# Mutating an antibody Fv against a DNA-binding protein

The target is a DNA-binding protein: MKHDNDNGPRLLGRREAAAYCGIAESTFSMWVATMKMPRPIAGTRKWDKRAIDSRLDELSGLGTNDNEDPYEKWMRENAGSA

The starting Fv, with heavy (HC) and light (LC) chains each numbered sequentially: VH: EVQLVQSGAEVKKPGESLKISCKGSGYTFTDDDIGWVRQMPGKGLEWMGIIDPEDSSARYSPSFQGQVTISADKSITTAYLQWSSLKASDTAMYYCARFAYEKLTLTIYWGQGTLVTVSS VL: DIVMTQTPLSSPVTLGQPASISCRSSQSLLFLRRFNDLSWLQQRPGQPPRLLIYKAFVRASGVPDRFSGSGAGTDFTLKISRVEAEDVGVYYCMQTYQLPFTFGGGTKVEIK

A model of the two together, with the target as the first chain:
Amino acid sequence: MKHDNDNGPRLLGRREAAAYCGIAESTFSMWVATMKMPRPIAGTRKWDKRAIDSRLDELSGLGTNDNEDPYEKWMRENAGSA
Amino acid sequence: EVQLVQSGAEVKKPGESLKISCKGSGYTFTDDDIGWVRQMPGKGLEWMGIIDPEDSSARYSPSFQGQVTISADKSITTAYLQWSSLKASDTAMYYCARFAYEKLTLTIYWGQGTLVTVSS
Amino acid sequence: DIVMTQTPLSSPVTLGQPASISCRSSQSLLFLRRFNDLSWLQQRPGQPPRLLIYKAFVRASGVPDRFSGSGAGTDFTLKISRVEAEDVGVYYCMQTYQLPFTFGGGTKVEIK
């Protein structure tokens, strides 16, 4: 997995995780609560930076899988038929 | 197999307390949120709230804030919906639901429902 | 809260004919210019709800292709191309863009 910045801690508190994403804490919390961001690591109230990156890659369509994502496949096959 | 099994139907009087349950099986219970949905007789669906079973943090729809308590016991993979003092207007079907979200794919697993009847 | 408004309230349909259900949200459901957090649920008589469509137009697993979703932003449509007897029930739109999640008022589909 590719990372843009390796200098910070891997485990981030909520404020740090939101700052890492470039969004307000309230926005980050809403994204977690609406399943758009990963949950914190059980028992820690900390987010794994790699988990955040992996979720952002999914949201951006930047996965390393050579097989087409089922959602993207559906989008391609059905985008014009709305 | 993923299953959400709810406690049985309840017949209560106004002012009584009640706690109904939703037991999850066939998955890691703390991986996904559990939501509660009310359906009054002959009416539509109403979102009540959602709980993260890992830390028991709950968030409520404003209409239900302070009216019910949502809780979970992860050691027995069970979520709860609780009233301290029932009203006749609490008569409804109550569903629990597991919201599973992976690779931008949504799957919702529903309990069978618990009918609560509150009458004087 | 995001208000979800559904029309019609009732849709009696001749068997084999199409049905169309409209849902309007009080604000845009488009997340990050990527997808709309709008789902469609089916509730058959006496049963719990069932997810039909998510992200406005993606069919959930096991949902027949006669069900299709369309729309974006604030206006969404569920279509059933040929209504079958098993399609009788109440259909709800639901937004998962923000908490609290909210539902439309429901549309009853029945065979006339």

All structures and binding effects here come from computation rather than measurement.

## HC T30E

HC T30, in CDR-H1, only grazes target R39. Think of HC T30E as a neutral mutation for predicted binding; the starting design remains the baseline. The glutamate hydrogen-bonds to target R39 through its backbone, so its new charge probably has little to do.

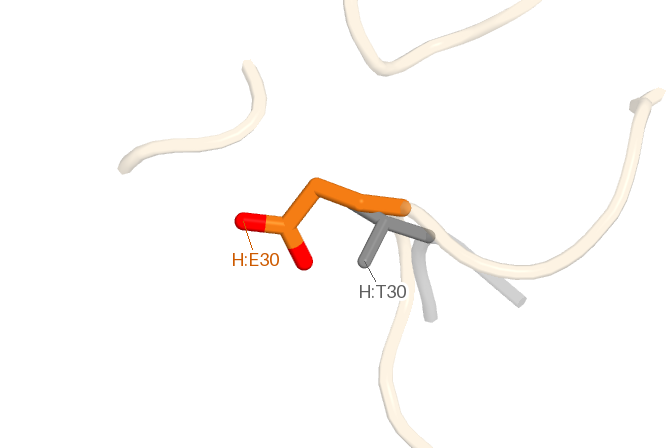
HC T30E, with the old side chain gray and the new one orange; target residues, blue in close-ups, are too distant to appear here. Here and below, any dashes link polar atoms that lie close in one sampled model; some don't hold up in repeat predictions, and the text doesn't count them.

## HC D32Y

HC D32, in the same loop, also lightly touches target R39. The HC D32Y mutant, set against the baseline, is predicted to bind more strongly and becomes the new baseline.

The tyrosine still only brushes that arginine, so direct contact does not explain the gain. Elsewhere, HC Y101 now meets target R55, while LC K55 leaves target Y71. The ring may act indirectly, by settling neighboring loops.

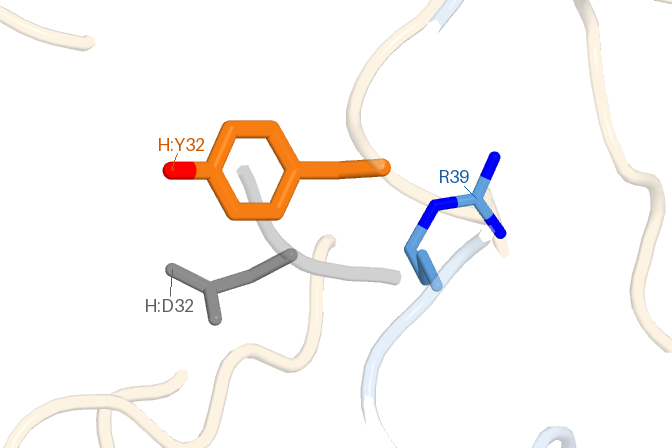
HC D32Y beside target R39.

## HC L104Y + LC Y97W

HC L104, in CDR-H3, rests against target E58, while LC Y97, in CDR-L3, hydrogen-bonds through its backbone to target K36. This pair, applied to the baseline, yields an equivalent binder in the prediction and is not kept.

The new tyrosine retains target E58 and reaches target N67, E68, D69 and P70. The tryptophan preserves the backbone bond. Light-chain contacts with target Y71 and E72 appear, but HC Y101 loses target R55. A broader footprint need not be a better one.

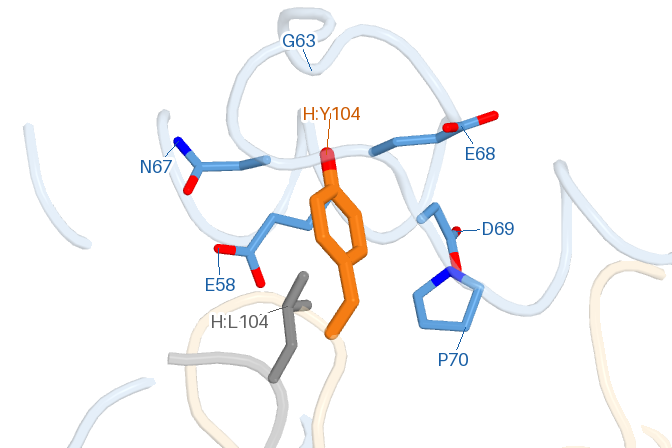
HC L104Y with target E58, G63 and N67 through P70.

## HC D55Y

HC D55, in CDR-H2, forms a salt bridge with target R45. HC D55Y, when placed in the baseline, leaves predicted binding where it was and is set aside.

The tyrosine lies against target P40, T44 and R45 and hydrogen-bonds to the backbone of target I41 and T44. These gains plausibly just repay the lost salt bridge.

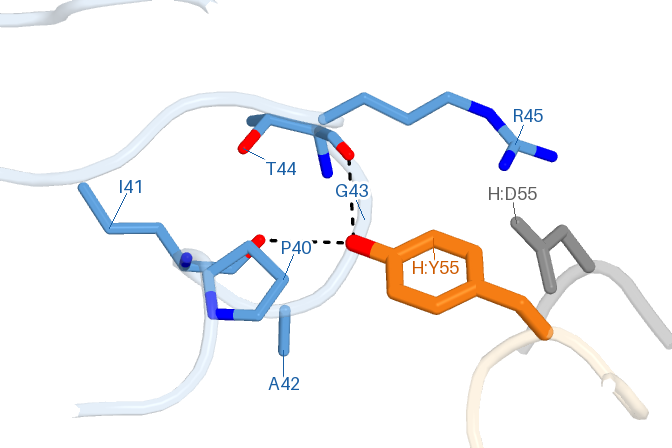
HC D55Y along the target stretch from P40 to R45.

## HC D31S + HC D33N

Both CDR-H1 aspartates engage target R39, HC D31 through its backbone and HC D33 through a salt bridge. In the model, this pair renders the binder no more or less sticky, and the baseline stands.

Serine keeps the backbone bond, and asparagine replaces the salt bridge with a hydrogen bond. The arginine apparently accepts neutral partners here, perhaps because HC D52 still supplies a negative charge.

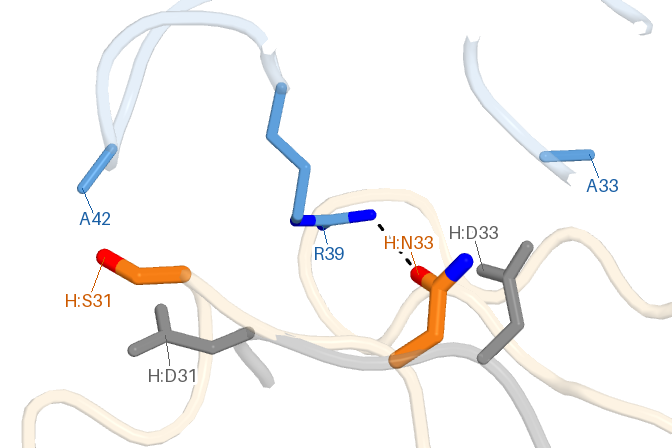
HC D31S + HC D33N with target A33, R39 and A42.

## HC R59Y + HC L106I

HC R59, in CDR-H2, skims target S29, M30 and A33, and HC L106, in CDR-H3, sits against target M35. Think of this pair as a predicted downgrade to binding; it is discarded.

Neither replacement holds a steady target contact, and the salt bridge from HC D55 to target R45 disappears. Isoleucine branches nearer the backbone than leucine and may fit the methionine poorly, although either mutation could be responsible.

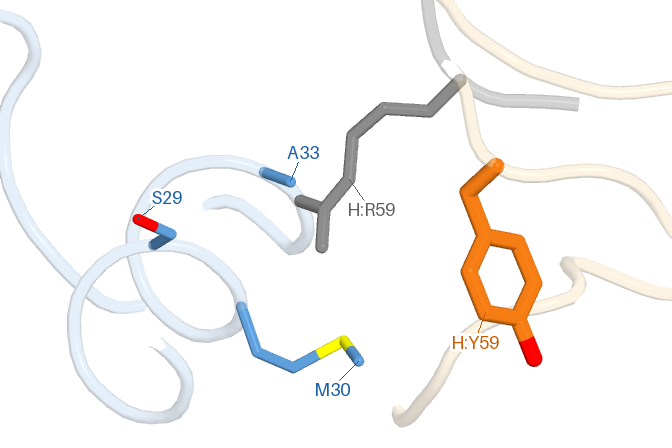
HC R59Y near target S29, M30 and A33.

## LC L99Y

LC L99, in CDR-L3, leans on target M30. Compared with the baseline, the LC L99Y mutant is a weaker predicted binder and is dropped.

Tyrosine still touches that methionine, and HC E54 gains contact with target A42, so the contacts offer no clear explanation. A bulkier, more polar side chain may suit this nonpolar spot less well.

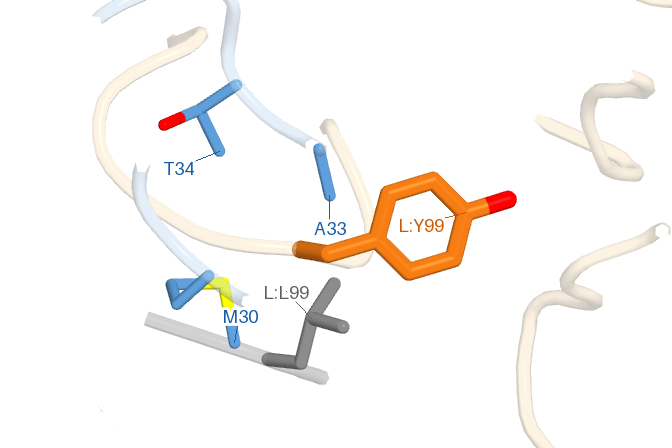
LC L99Y with target M30, A33 and T34.

## HC D33N + HC Y101M

HC D33 makes its salt bridge to target R39, while HC Y101, in CDR-H3, contacts target M35 and R55. Applied together, these mutations yield a tighter predicted binder, and both join the baseline.

Asparagine again hydrogen-bonds to target R39. Methionine stays against target M35 and bonds through its backbone to target R55. HC L104 also reaches target R55, HC E54 meets target A42, and LC V58 meets target Y71. A flexible methionine may let CDR-H3 settle more comfortably. HC D33N was earlier part of a neutral pair, which hints at HC Y101M, but neither is tested alone.

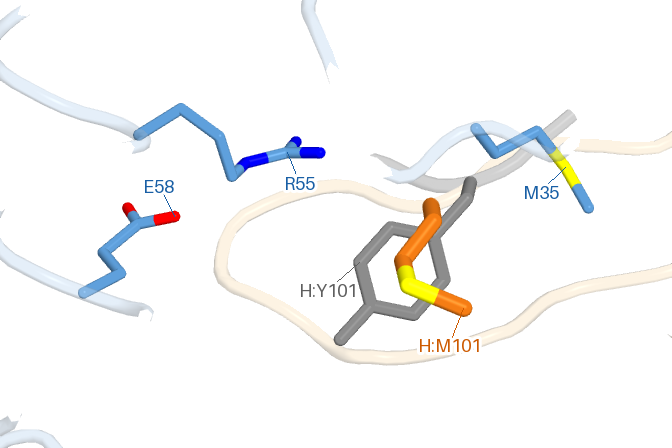
HC Y101M with target M35, R55 and E58.

## HC D31E

HC D31 holds target R39 by a backbone hydrogen bond. Placed in the baseline, HC D31E leaves computed binding about the same and is not adopted.

The bond persists, though LC V58 slips off target Y71. Serine also preserved this bond, suggesting that the backbone matters more here than the side chain.

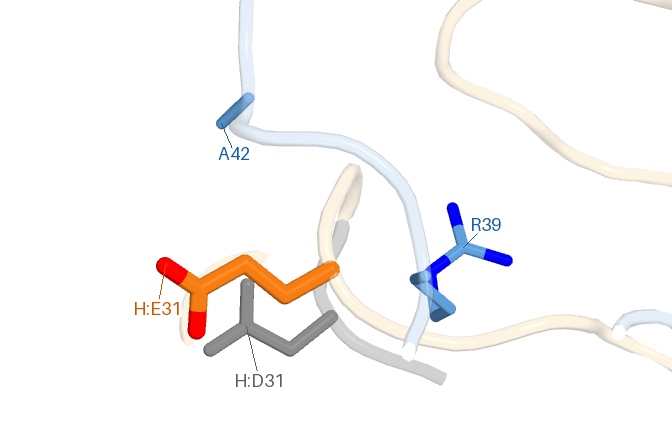
HC D31E near target R39 and A42.

## LC R34P + LC D37S

In CDR-L1, LC R34 rests on target L59 and hydrogen-bonds to its backbone, while LC D37 forms a salt bridge with target K36. In the prediction, this pair makes the binder far less sticky, and it is rejected.

The binder shifts on the target. Proline contacts target Y71 instead, and serine scarcely reaches target K36. LC L32 moves from target W31 to L59, and HC E54 loses target A42 and G43. Proline cannot donate a hydrogen bond and serine has no charge, so lost polar anchors are the likely cause, with each mutation's share unknown.

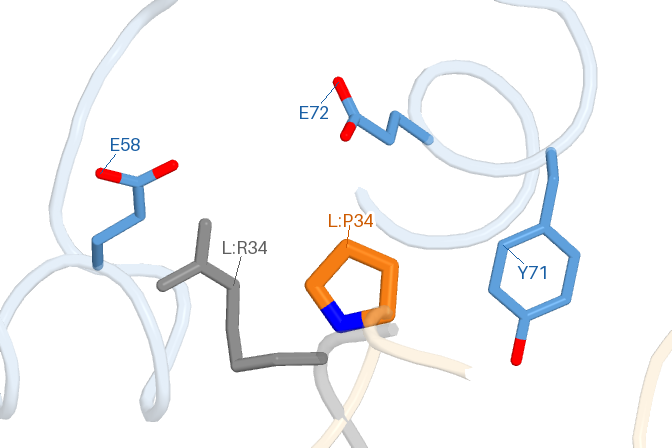
LC R34P with target E58, Y71 and E72, the old binder overlaid on the new pose.

## HC K103Q + LC F35R

HC K103, in CDR-H3, has glancing contact with target R55 and E58, and LC F35, in CDR-L1, presses against target L59. Think of the combination as a step down in expected binding; the baseline is unchanged.

Glutamine makes no lasting contact. Arginine keeps target L59 and bonds to the backbone of target M35, but brings its positive charge close to target R55. LC R34 loses its bond to target L59, and LC L32 again leaves target W31. Repulsion and a disturbed CDR-L1 may outweigh a new salt bridge between HC D52 and target R45, though HC K103Q could also contribute.

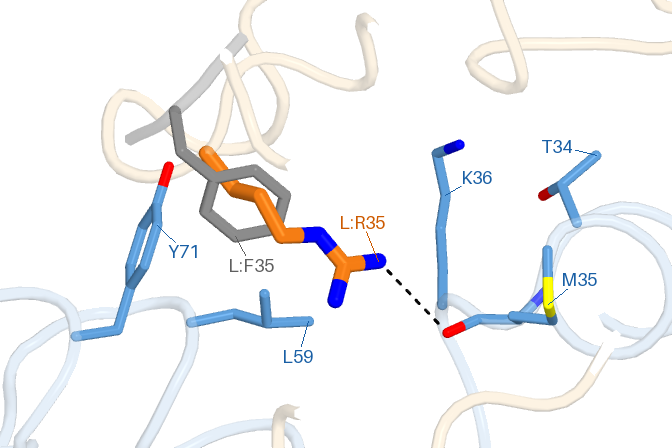
LC F35R among target T34, M35, K36, L59 and Y71.

## LC F101M

LC F101, in CDR-L3, lies against target T34. Set against the baseline, the LC F101M mutant is modelled as a weaker binder and is left behind.

Methionine only grazes target A33, T34 and M35. Although LC L99 now reaches target T34, the broad, rigid ring probably covered this spot better than a slender chain can.

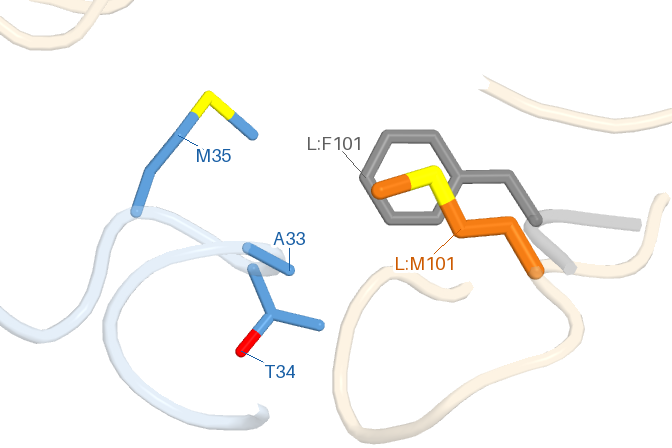
LC F101M beside target A33, T34 and M35.

## HC R59F + HC A100M

HC R59 brushes target S29, M30 and A33, and HC A100, in CDR-H3, just reaches target M35. Applied to the baseline, the pair yields a looser predicted binder and is not retained.

Phenylalanine finds no stable contact, and methionine gains nothing over alanine. HC L104 loses target R55, while LC F57 and LC V58 lose target Y71. Both mutants with a ring at HC 59 fare worse, but each carries another mutation, so a preference for arginine remains tentative.

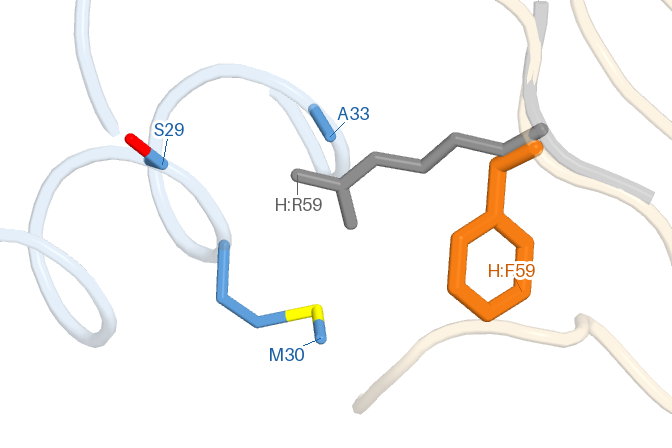
HC R59F near target S29, M30 and A33.

## HC E54D + LC F57L

HC E54, in CDR-H2, touches target A42 and hydrogen-bonds to the backbone of target G43. LC F57, in CDR-L2, lies on target Y71 and M75. Placed in the baseline, this pair favorably shifts predicted binding, and both mutations are carried forward.

Aspartate keeps the glutamate's contacts. Leucine has no steady partner, and LC V58 leaves target Y71, so the contacts alone do not explain the gain. The shorter acid may give up less flexibility to make the same bond, but the two mutations' effects cannot be separated.

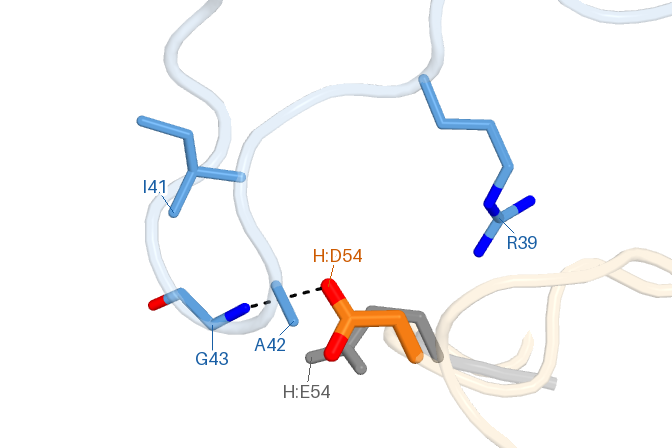
HC E54D with target R39, I41, A42 and G43.

## HC T30I

In the current baseline, HC T30 makes a backbone hydrogen bond to target R39. As modelled, HC T30I renders the binder neither more nor less sticky, so threonine stays.

Isoleucine keeps the bond and adds contact with target A42. With glutamate also neutral here, this position seems fairly indifferent to side-chain chemistry.

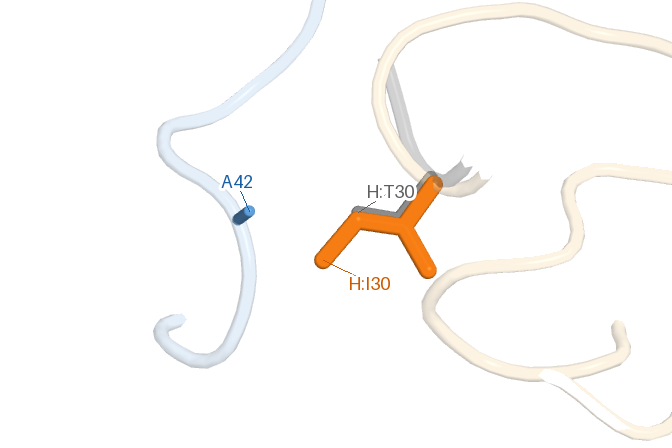
HC T30I beside target A42.

## HC L104F + LC T96D

HC L104 nestles against target R55, E58 and L59, while LC T96, in CDR-L3, bonds through its backbone to target K36. Think of this pair as a downgrade to computed binding; neither mutation is kept.

Phenylalanine trades the leucine's partners for target Y71, and aspartate retains the backbone bond. New contacts elsewhere, including a salt bridge from LC R34 to target D69, do not rescue the mutant. Leaving the target helix may be costly, but so may the added charge.

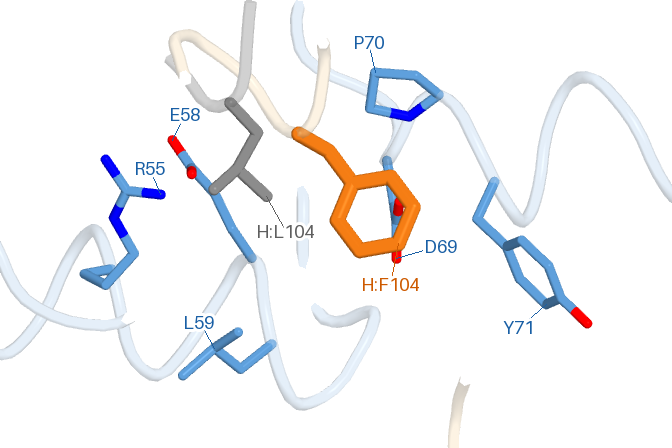
HC L104F with target R55, E58, L59 and D69 through Y71.

## LC T96D

Now LC T96, with its backbone bond to target K36, is mutated alone. Against the baseline, the LC T96D mutant is a weaker predicted binder and is discarded.

The bond survives, but aspartate forms no salt bridge with the lysine, and HC L104 loses target R55. Shielding an unpaired charge from water may be the cost. This mutation could therefore explain the previous loss, leaving the effect of HC L104F unresolved.

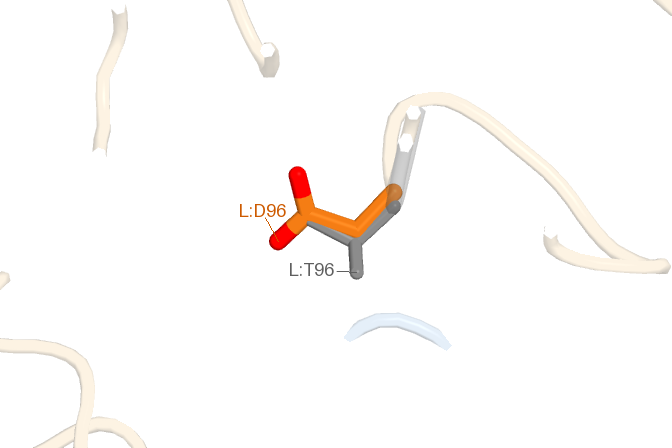
LC T96D, with no target residue near enough to be drawn.

## HC D32Y + HC D33N + HC E54D + HC Y101M + LC F57L

The best design carries these mutations. It is predicted to bind far better than the starting Fv, with moderate confidence in the modelled interface.

Its sequence is: VH: EVQLVQSGAEVKKPGESLKISCKGSGYTFTDYNIGWVRQMPGKGLEWMGIIDPDDSSARYSPSFQGQVTISADKSITTAYLQWSSLKASDTAMYYCARFAMEKLTLTIYWGQGTLVTVSS VL: DIVMTQTPLSSPVTLGQPASISCRSSQSLLFLRRFNDLSWLQQRPGQPPRLLIYKALVRASGVPDRFSGSGAGTDFTLKISRVEAEDVGVYYCMQTYQLPFTFGGGTKVEIK

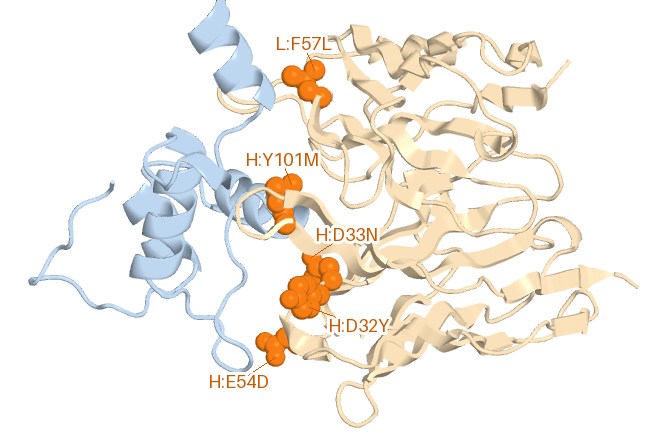
The final complex, with the target pale blue, the binder pale orange and the mutated side chains as orange spheres.

## What the predictions favor against this target

The predictions favor nonpolar side chains over the target's helices and adjoining M35. HC F99, M101 and L106 gather around target M35. LC F31, LC F35 and HC L104 cover target L59, while LC F31 and L32 meet target W31. Shape matters too: leucine is preferred to tyrosine at LC 99, and phenylalanine to methionine at LC 101.

They also favor well-placed polar partners. Target K36 takes a salt bridge from LC D37 and backbone bonds from LC T96 and Y97. Target R39 takes a salt bridge from HC D52, a hydrogen bond from HC N33, and backbone bonds from the tolerant HC positions 30 and 31. LC R34 and HC D54 hold the target backbone at L59 and G43, respectively. Tyrosine is preferred to aspartate at HC 32 despite little direct contact.

The predictions argue against aspartate at LC 96 and against stripping CDR-L1 of its polar anchors. Paired mutations also suggest caution with a positive charge at LC 35 or a ring at HC 59. Extra contacts with the target from N67 onward bring no consistent predicted benefit, so preserving the fit around target M35, K36, R39 and L59 comes first.